Q: A tyrosine on a helix sits at the middle of this site, on a group-specific protein from the Terrabacteria group, or possibly one domain of it.

The target: MRFYVASSFKNKEQVKYVSHQLTMKGYVHSYDWTKNDRPTTLEALTEIGIKEKEAVMNSDVVIVLLPGGKGSHIELGIAIAAQKKIFLYSPDNDIDDLASTSTFYQLPEVQKVIGTLDDLLVTVCSKYQMIT

The starting minibinder: GNIDKFRANIEDFSISAKQEGDYVVLYLNRKGKAPWTAHPFFDEEEGEYKVFLLPKKDPNKVLPVTVKGITELTLESLRKIAEKAVEKIKENE

Folding the sequences together gives this model.
């Protein structure tokens, strides 16, 4: 199983933790955007955008860690359109709060996980058990 | 192994370690407070260990800790990791 993890830059450490834990279980990380330096040119942004789009398209699973940013919400939209398996993580119930939710969070193809990052990891791993 | 024997008392923390296969988890406990876990991992690019600290109380918080010069996990290096973890937890509070 190939996976991609999307979030805001503020959640970089959470992305690193989730990605590392999945890699230790033998899953394949499609693209690690947390290793990027902050871009200083529009050309660098284009290169990053191409890699992120390709990573979503080449993944079996897209994991989105809320709270997210513009880029992670665009990546959620790409994943929905490409019919990827989607796990949408929130540390709290804001994901279902009518004042703060999105119609796209409520789509049936989006599997919501509310709780800890370890709850997310258990949920993802129970769906994609590795046979070694 | 020798890792599962690791015990330390650092400030108000009682600390133990458990080896599960190829990885190690440190359990950092204080009387009357929610525990933390520390997850050392080998950073291939830097050639040394780094650490994720996770508080039980905060469901999505991850604190990074760098522990310079550690290339293998021993009882001695776990003590150094535990010391840095306690320092980082205290700074966060």
């Amino acid at each position: 199983m190939r996976f991609y993890v999307a979030s805001s830059f503020k959640n970089k450490e959470q992305v690193k933790y989730v990605s590392h834990q999945l890699t230790m279980k033998g899953y394949v990380h499609s693209y690690d955007w947390t290793k990027n330096d902050r871009p200083t040119t529009l050309e660098a942004l284009t290169e990053i955008g191409i890699k992120e789009k390709e990573a979503v398209m080449n993944s079996d699973v897209v994991i989105v860690l809320l709270p997210g940013g513009k880029g992670s919400h665009i990546e959620l939209g790409i994943a929905i359109a490409a019919q990827k398996k989607i796990f949408l993580y929130s540390p709290d119930n804001d994901i279902d709060d009518l004042a703060s939710t999105s119609t796209f969070y409520q789509l049936p193809e989006v599997q919501k996980v509310i709780g800890t990052l370890d709850d997310l990891l258990v949920t993802v791993c129970s769906k994609y058990q590795m046979i070694t | 192994g020798n890792i599962d024997k690791f015990r330390a008392n650092i400030e108000d923390f009682s600390i133990s370690a458990k080896q599960e296969g190829d990885y190690v988890v440190l359990y950092l406990n204080r009387k009357g407070k929610a525990p933390w876990t520390a997850h050392p991992f080998f950073d291939e690019e830097e050639g040394e260990y780094k650490v994720f600290l996770l508080p039980k109380k905060d469901p999505n918080k991850v604190l990074p800790v760098t522990v310079k010069g550690i290339t293998e996990l021993t009882l001695e290096s776990l003590r150094k990791i535990a010391e840095k973890a306690v320092e980082k937890i205290k700074e966060n509070e």

How do they meet?

A: All structures and binding effects here are computed, with a model judging each interface, and none is measured. That tyrosine, target Tyr17, lies against His39, Phe52, Leu54 and Val62 on the binder's strands. Binder loops reach out to target Lys35 and to a patch around Tyr89 and Pro91. Each variant builds on the best design so far.

Q: What does F41L/L54V do?

A: It ranks worse. On the binder's strands, Phe41 rests on target His20 and Leu54 on Tyr17. Smaller side chains may cover those rings less well, but the variant has no reliable modelled pose, and neither replacement can be blamed alone.

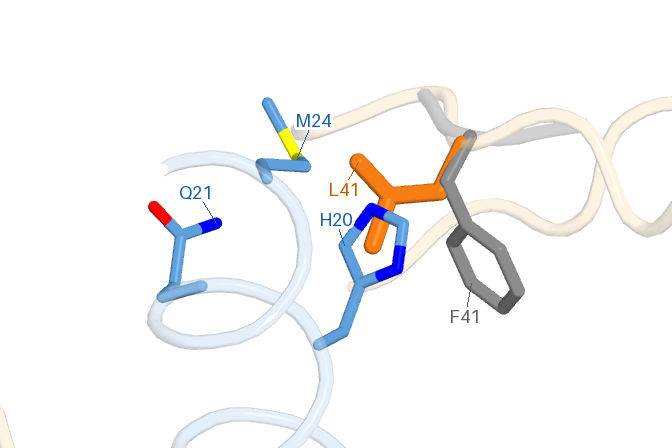
F41L overlaid on the earlier pose near His20, Gln21 and Met24, with the old side chain gray, the new orange and target residues blue. These views use one predicted model apiece and draw its polar contacts as dashes; the text follows the consensus of the predictions, so the two can differ.

Q: And L54W by itself?

A: That is a poorer predicted binder, with no dependable placement. Tryptophan may be too bulky for the space leucine fills against target Tyr17.

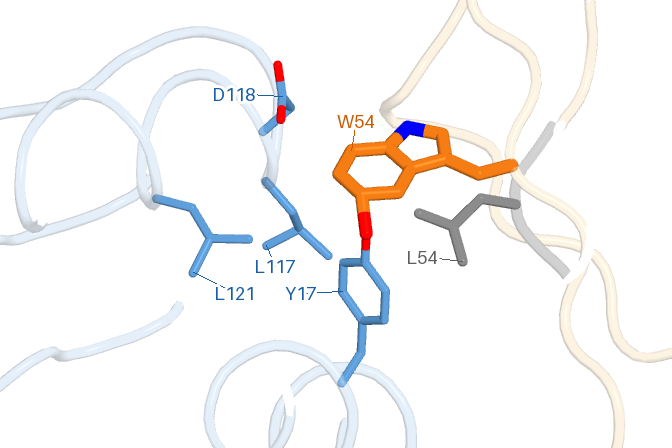
L54W near target Tyr17, Leu117 and Asp118.

Q: What about N60E, in a binder loop?

A: It is expected to hurt. Asn60 has a backbone hydrogen bond with target Gln14 and nestles against Tyr89, Pro91 and Leu117. Glutamate's position is uncertain, but its length and charge may suit this largely nonpolar patch poorly.

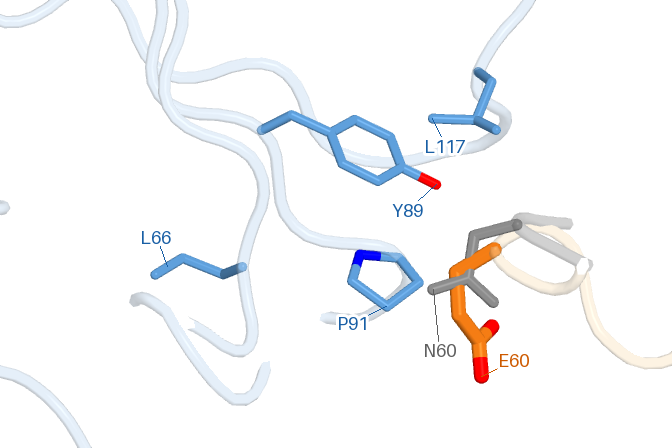
N60E near target Tyr89, Pro91 and Leu117.

Q: And N60V?

A: This also ranks worse, without a trustworthy pose. Valine is uncharged, so charge cannot be the whole story; its branching beside the backbone or its lack of a polar group may matter.

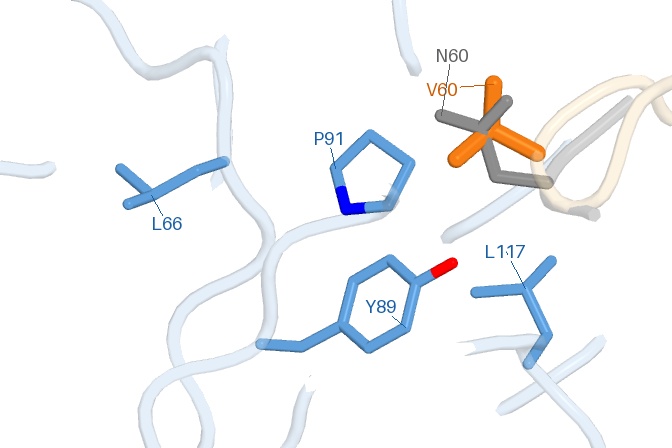
N60V beside target Leu66, Tyr89 and Pro91.

Q: How does F52I/N60L fare?

A: It ranks worse. Binder Phe52 spans target Lys16, Tyr17 and His20, which isoleucine probably covers less fully. However, the loop changes too, and the complex is too uncertain to separate the effects.

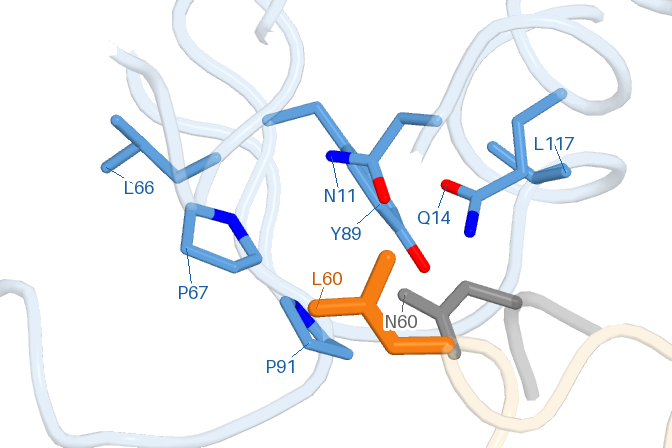
N60L near target Gln14, Tyr89 and Pro91.

Q: What happens with E45W?

A: The replacement is expected to hurt. Binder Glu45 forms a salt bridge from its loop to target Lys35. No firm pose emerges for tryptophan, which cannot supply that negative charge.

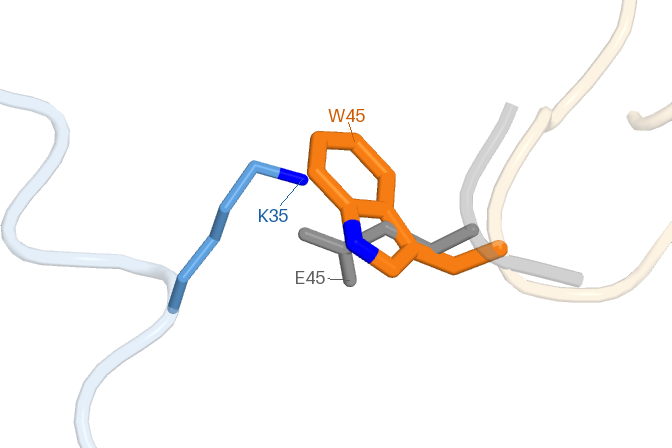
E45W beside target Lys35.

Q: What about D22N/Y23Q?

A: It is a far better predicted binder and replaces the start as the best design so far. In the binder, loop residue Asp22 has no steady contact, and strand residue Tyr23 leans on target Met24. Both new residues touch Met24, while Asn22 hydrogen-bonds to its backbone and Gln23 to target Gln21. Adding polar bonds while keeping the packing plausibly explains the pair's gain.

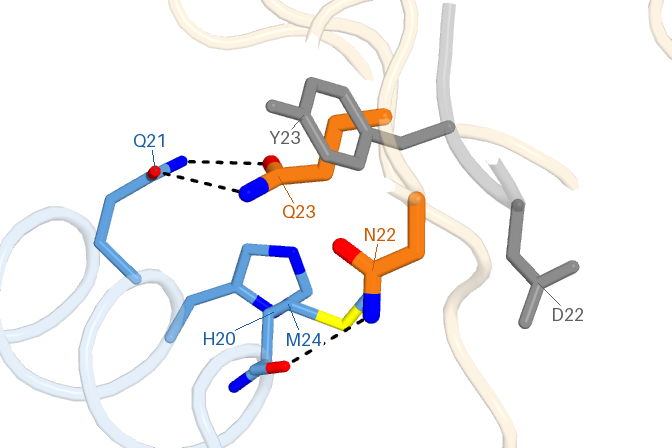
D22N/Y23Q near target His20, Gln21 and Met24.

Q: On that design, what does F52L/N60L do?

A: It ranks far worse and cannot be placed with confidence. The binder gives up both the ring over target Lys16, Tyr17 and His20 and the small amide beside Tyr89 and Pro91; either loss could matter.

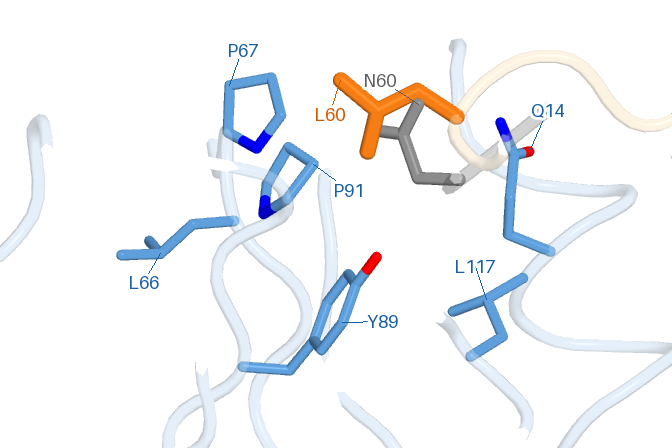
N60L overlaid on the earlier pose near target Gln14, Tyr89 and Pro91.

Q: And H39Y/V62I, both on strands?

A: That pair ranks worse. Binder Tyr39 keeps target Tyr17 and adds Gln21, while Ile62 meets Glu13, Gln14 and Tyr17 as valine does. Elsewhere, binder Glu45 gains packing against Lys35 and Asn60 a hydrogen bond to Tyr89, but Asn22 loses its packing on Met24 and Pro59 its backbone bond with target Leu117. The added bulk may shift the binder.

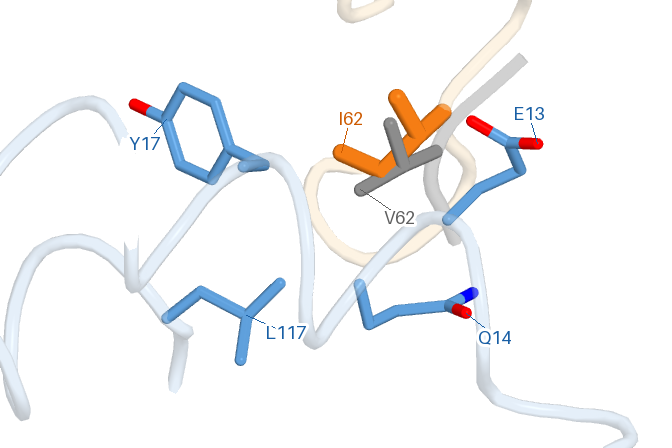
V62I near target Glu13, Gln14 and Tyr17.

Q: What about H39Y/E46K?

A: It ranks about the same and is not kept. Tyr39 again reaches target Gln21, while binder loop position 46 makes no lasting contact either way. This hints that Ile62 is the previous variant's problem, without isolating it.

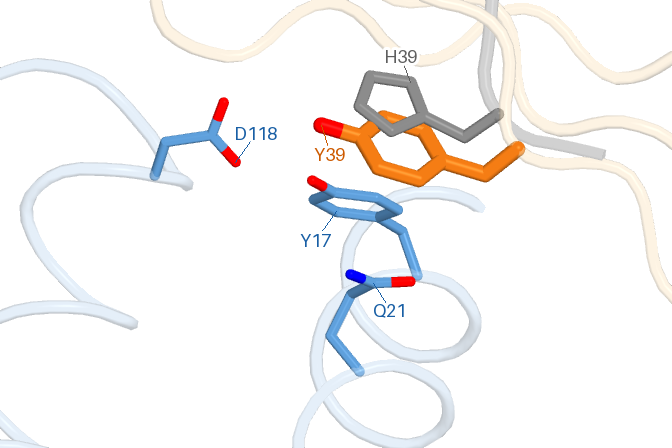
H39Y near target Tyr17, Gln21 and Asp118.

Q: What does P64E do?

A: It ranks better and is carried forward. On a binder strand, Pro64 rests against target Glu13, whereas Glu64 forms a salt bridge with Lys16. That charge pairing is the likely benefit.

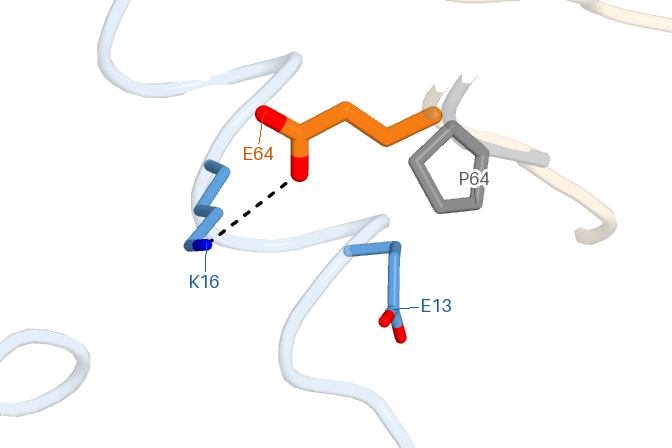
P64E beside target Glu13 and Lys16.

Q: And Q23W?

A: That is a far poorer predicted binder. Tryptophan still touches target Met24, but the hydrogen bond to Gln21 disappears, as does binder Asn22's bond to the Met24 backbone. One bulky replacement appears to undo both polar links.

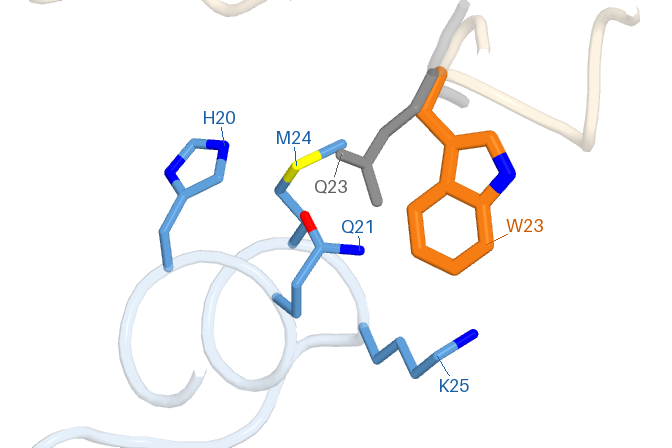
Q23W near target Gln21, Met24 and Lys25.

Q: How does Q23F/N60T compare?

A: It ranks far worse. Binder Phe23 spreads over target Gln21, Met24 and Lys25, yet the same hydrogen bonds vanish. Thr60 keeps the backbone bond with target Gln14 and contact with Pro91 but loses Tyr89, so both replacements may contribute.

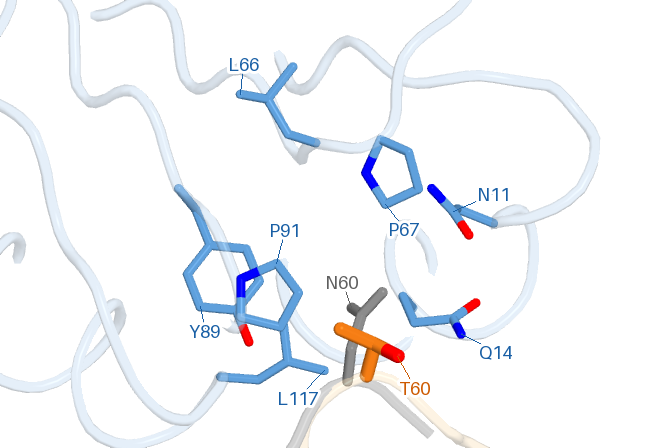
N60T near target Gln14, Tyr89 and Pro91.

Q: What about K5R?

A: The ranking is essentially unchanged, and Lys5 stays. Neither side chain in this binder loop holds a steady contact with the target.

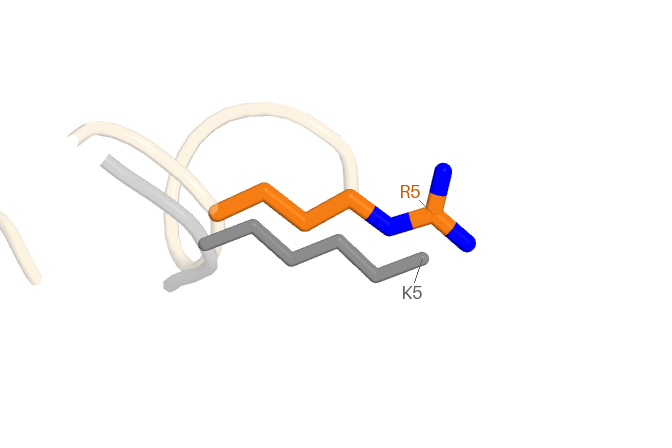
K5R, with no target residue close enough to draw.

Q: And Q23F/F41N?

A: Together they are expected to hurt. Binder Asn41 retains target His20, adds Met24 and hydrogen-bonds to Gln21. With Phe23, though, the hydrogen bonds from binder positions 22 and 23 are again missing, and the new contacts apparently do not compensate.

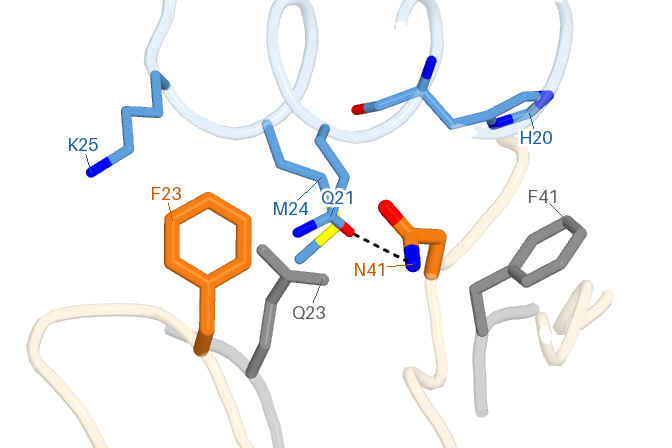
Q23F/F41N near target His20, Gln21, Met24 and Lys25.

Q: What comes of H39Y/E64W?

A: A far poorer predicted binder. Tyr39 sits on target Tyr17 as histidine does, while Trp64 trades the Lys16 salt bridge for packing against Glu13. Since H39Y is tolerated alongside E46K, the lost bridge is the likelier cause.

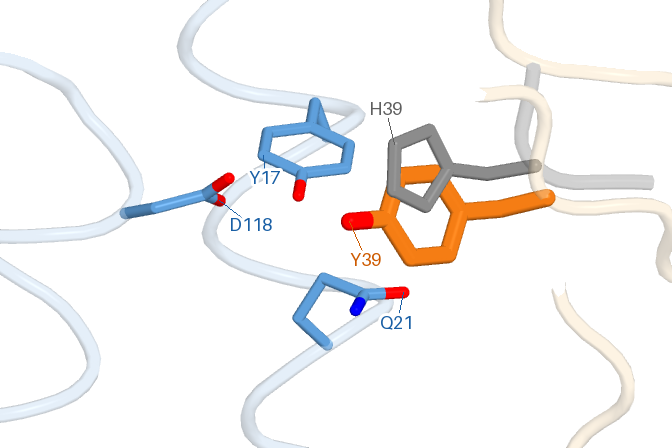
H39Y beside target Tyr17, Gln21 and Asp118.

Q: What about P59K/N60S?

A: It ranks better and becomes the best design so far. Like proline, binder Lys59 touches target Pro91 and Thr116 and bonds backbone to backbone with Leu117, but it also reaches Gly115. Ser60 preserves asparagine's contacts with target Gln14, Tyr89 and Pro91. The loop may settle more comfortably, though neither replacement earns the credit alone.

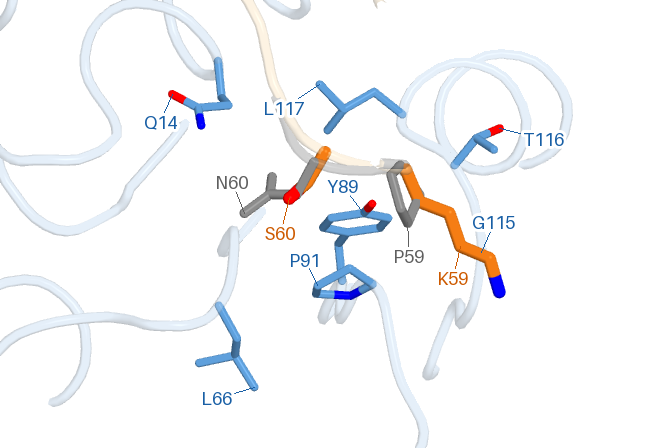
P59K/N60S near target Gln14, Tyr89, Pro91 and Gly115.

Q: And E45Y/E64D?

A: This variant ranks far worse. Both salt bridges go: binder Tyr45 only grazes target Lys35, and Asp64 sits near the like-charged Glu13 instead of pairing with Lys16. Aspartate may be too short, although its effect is not isolated.

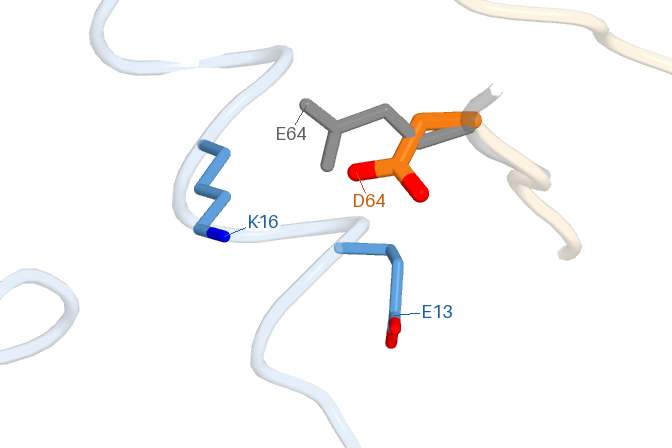
E64D beside target Glu13 and Lys16.

Q: Which design ranks best overall?

A: The one carrying D22N/Y23Q/P59K/N60S/P64E, a far better predicted binder than the start, with a confidently modelled interface.

Its sequence: GNIDKFRANIEDFSISAKQEGNQVVLYLNRKGKAPWTAHPFFDEEEGEYKVFLLPKKDKSKVLEVTVKGITELTLESLRKIAEKAVEKIKENE

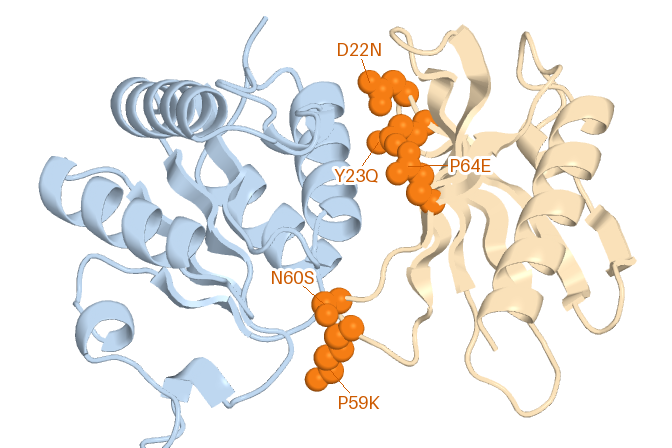
The final complex, with the target pale blue, the binder pale orange and side chains differing from the start as orange spheres.

Q: What does this target want from a binder?

A: The predictions favor a packed center with polar links around it. Binder His39, Phe52, Leu54 and Val62 cover target Tyr17, while Phe41 and Phe52 meet His20. Amides at binder positions 22 and 23 bond to the target's Met24 backbone and Gln21, and glutamates at 45 and 64 reach its Lys35 and Lys16. The binder loop does best with Lys59 beside a small, polar Ser60, keeping its backbone bonds to target Leu117 and Gln14.

They disfavor aromatic rings at binder position 23, tryptophan at 54, glutamate or valine at 60, and losing either salt bridge. Aliphatic replacements for Phe52 also look risky, though they appear only in pairs. Extra packing is not expected to pay when it costs a hydrogen bond or a charge pair.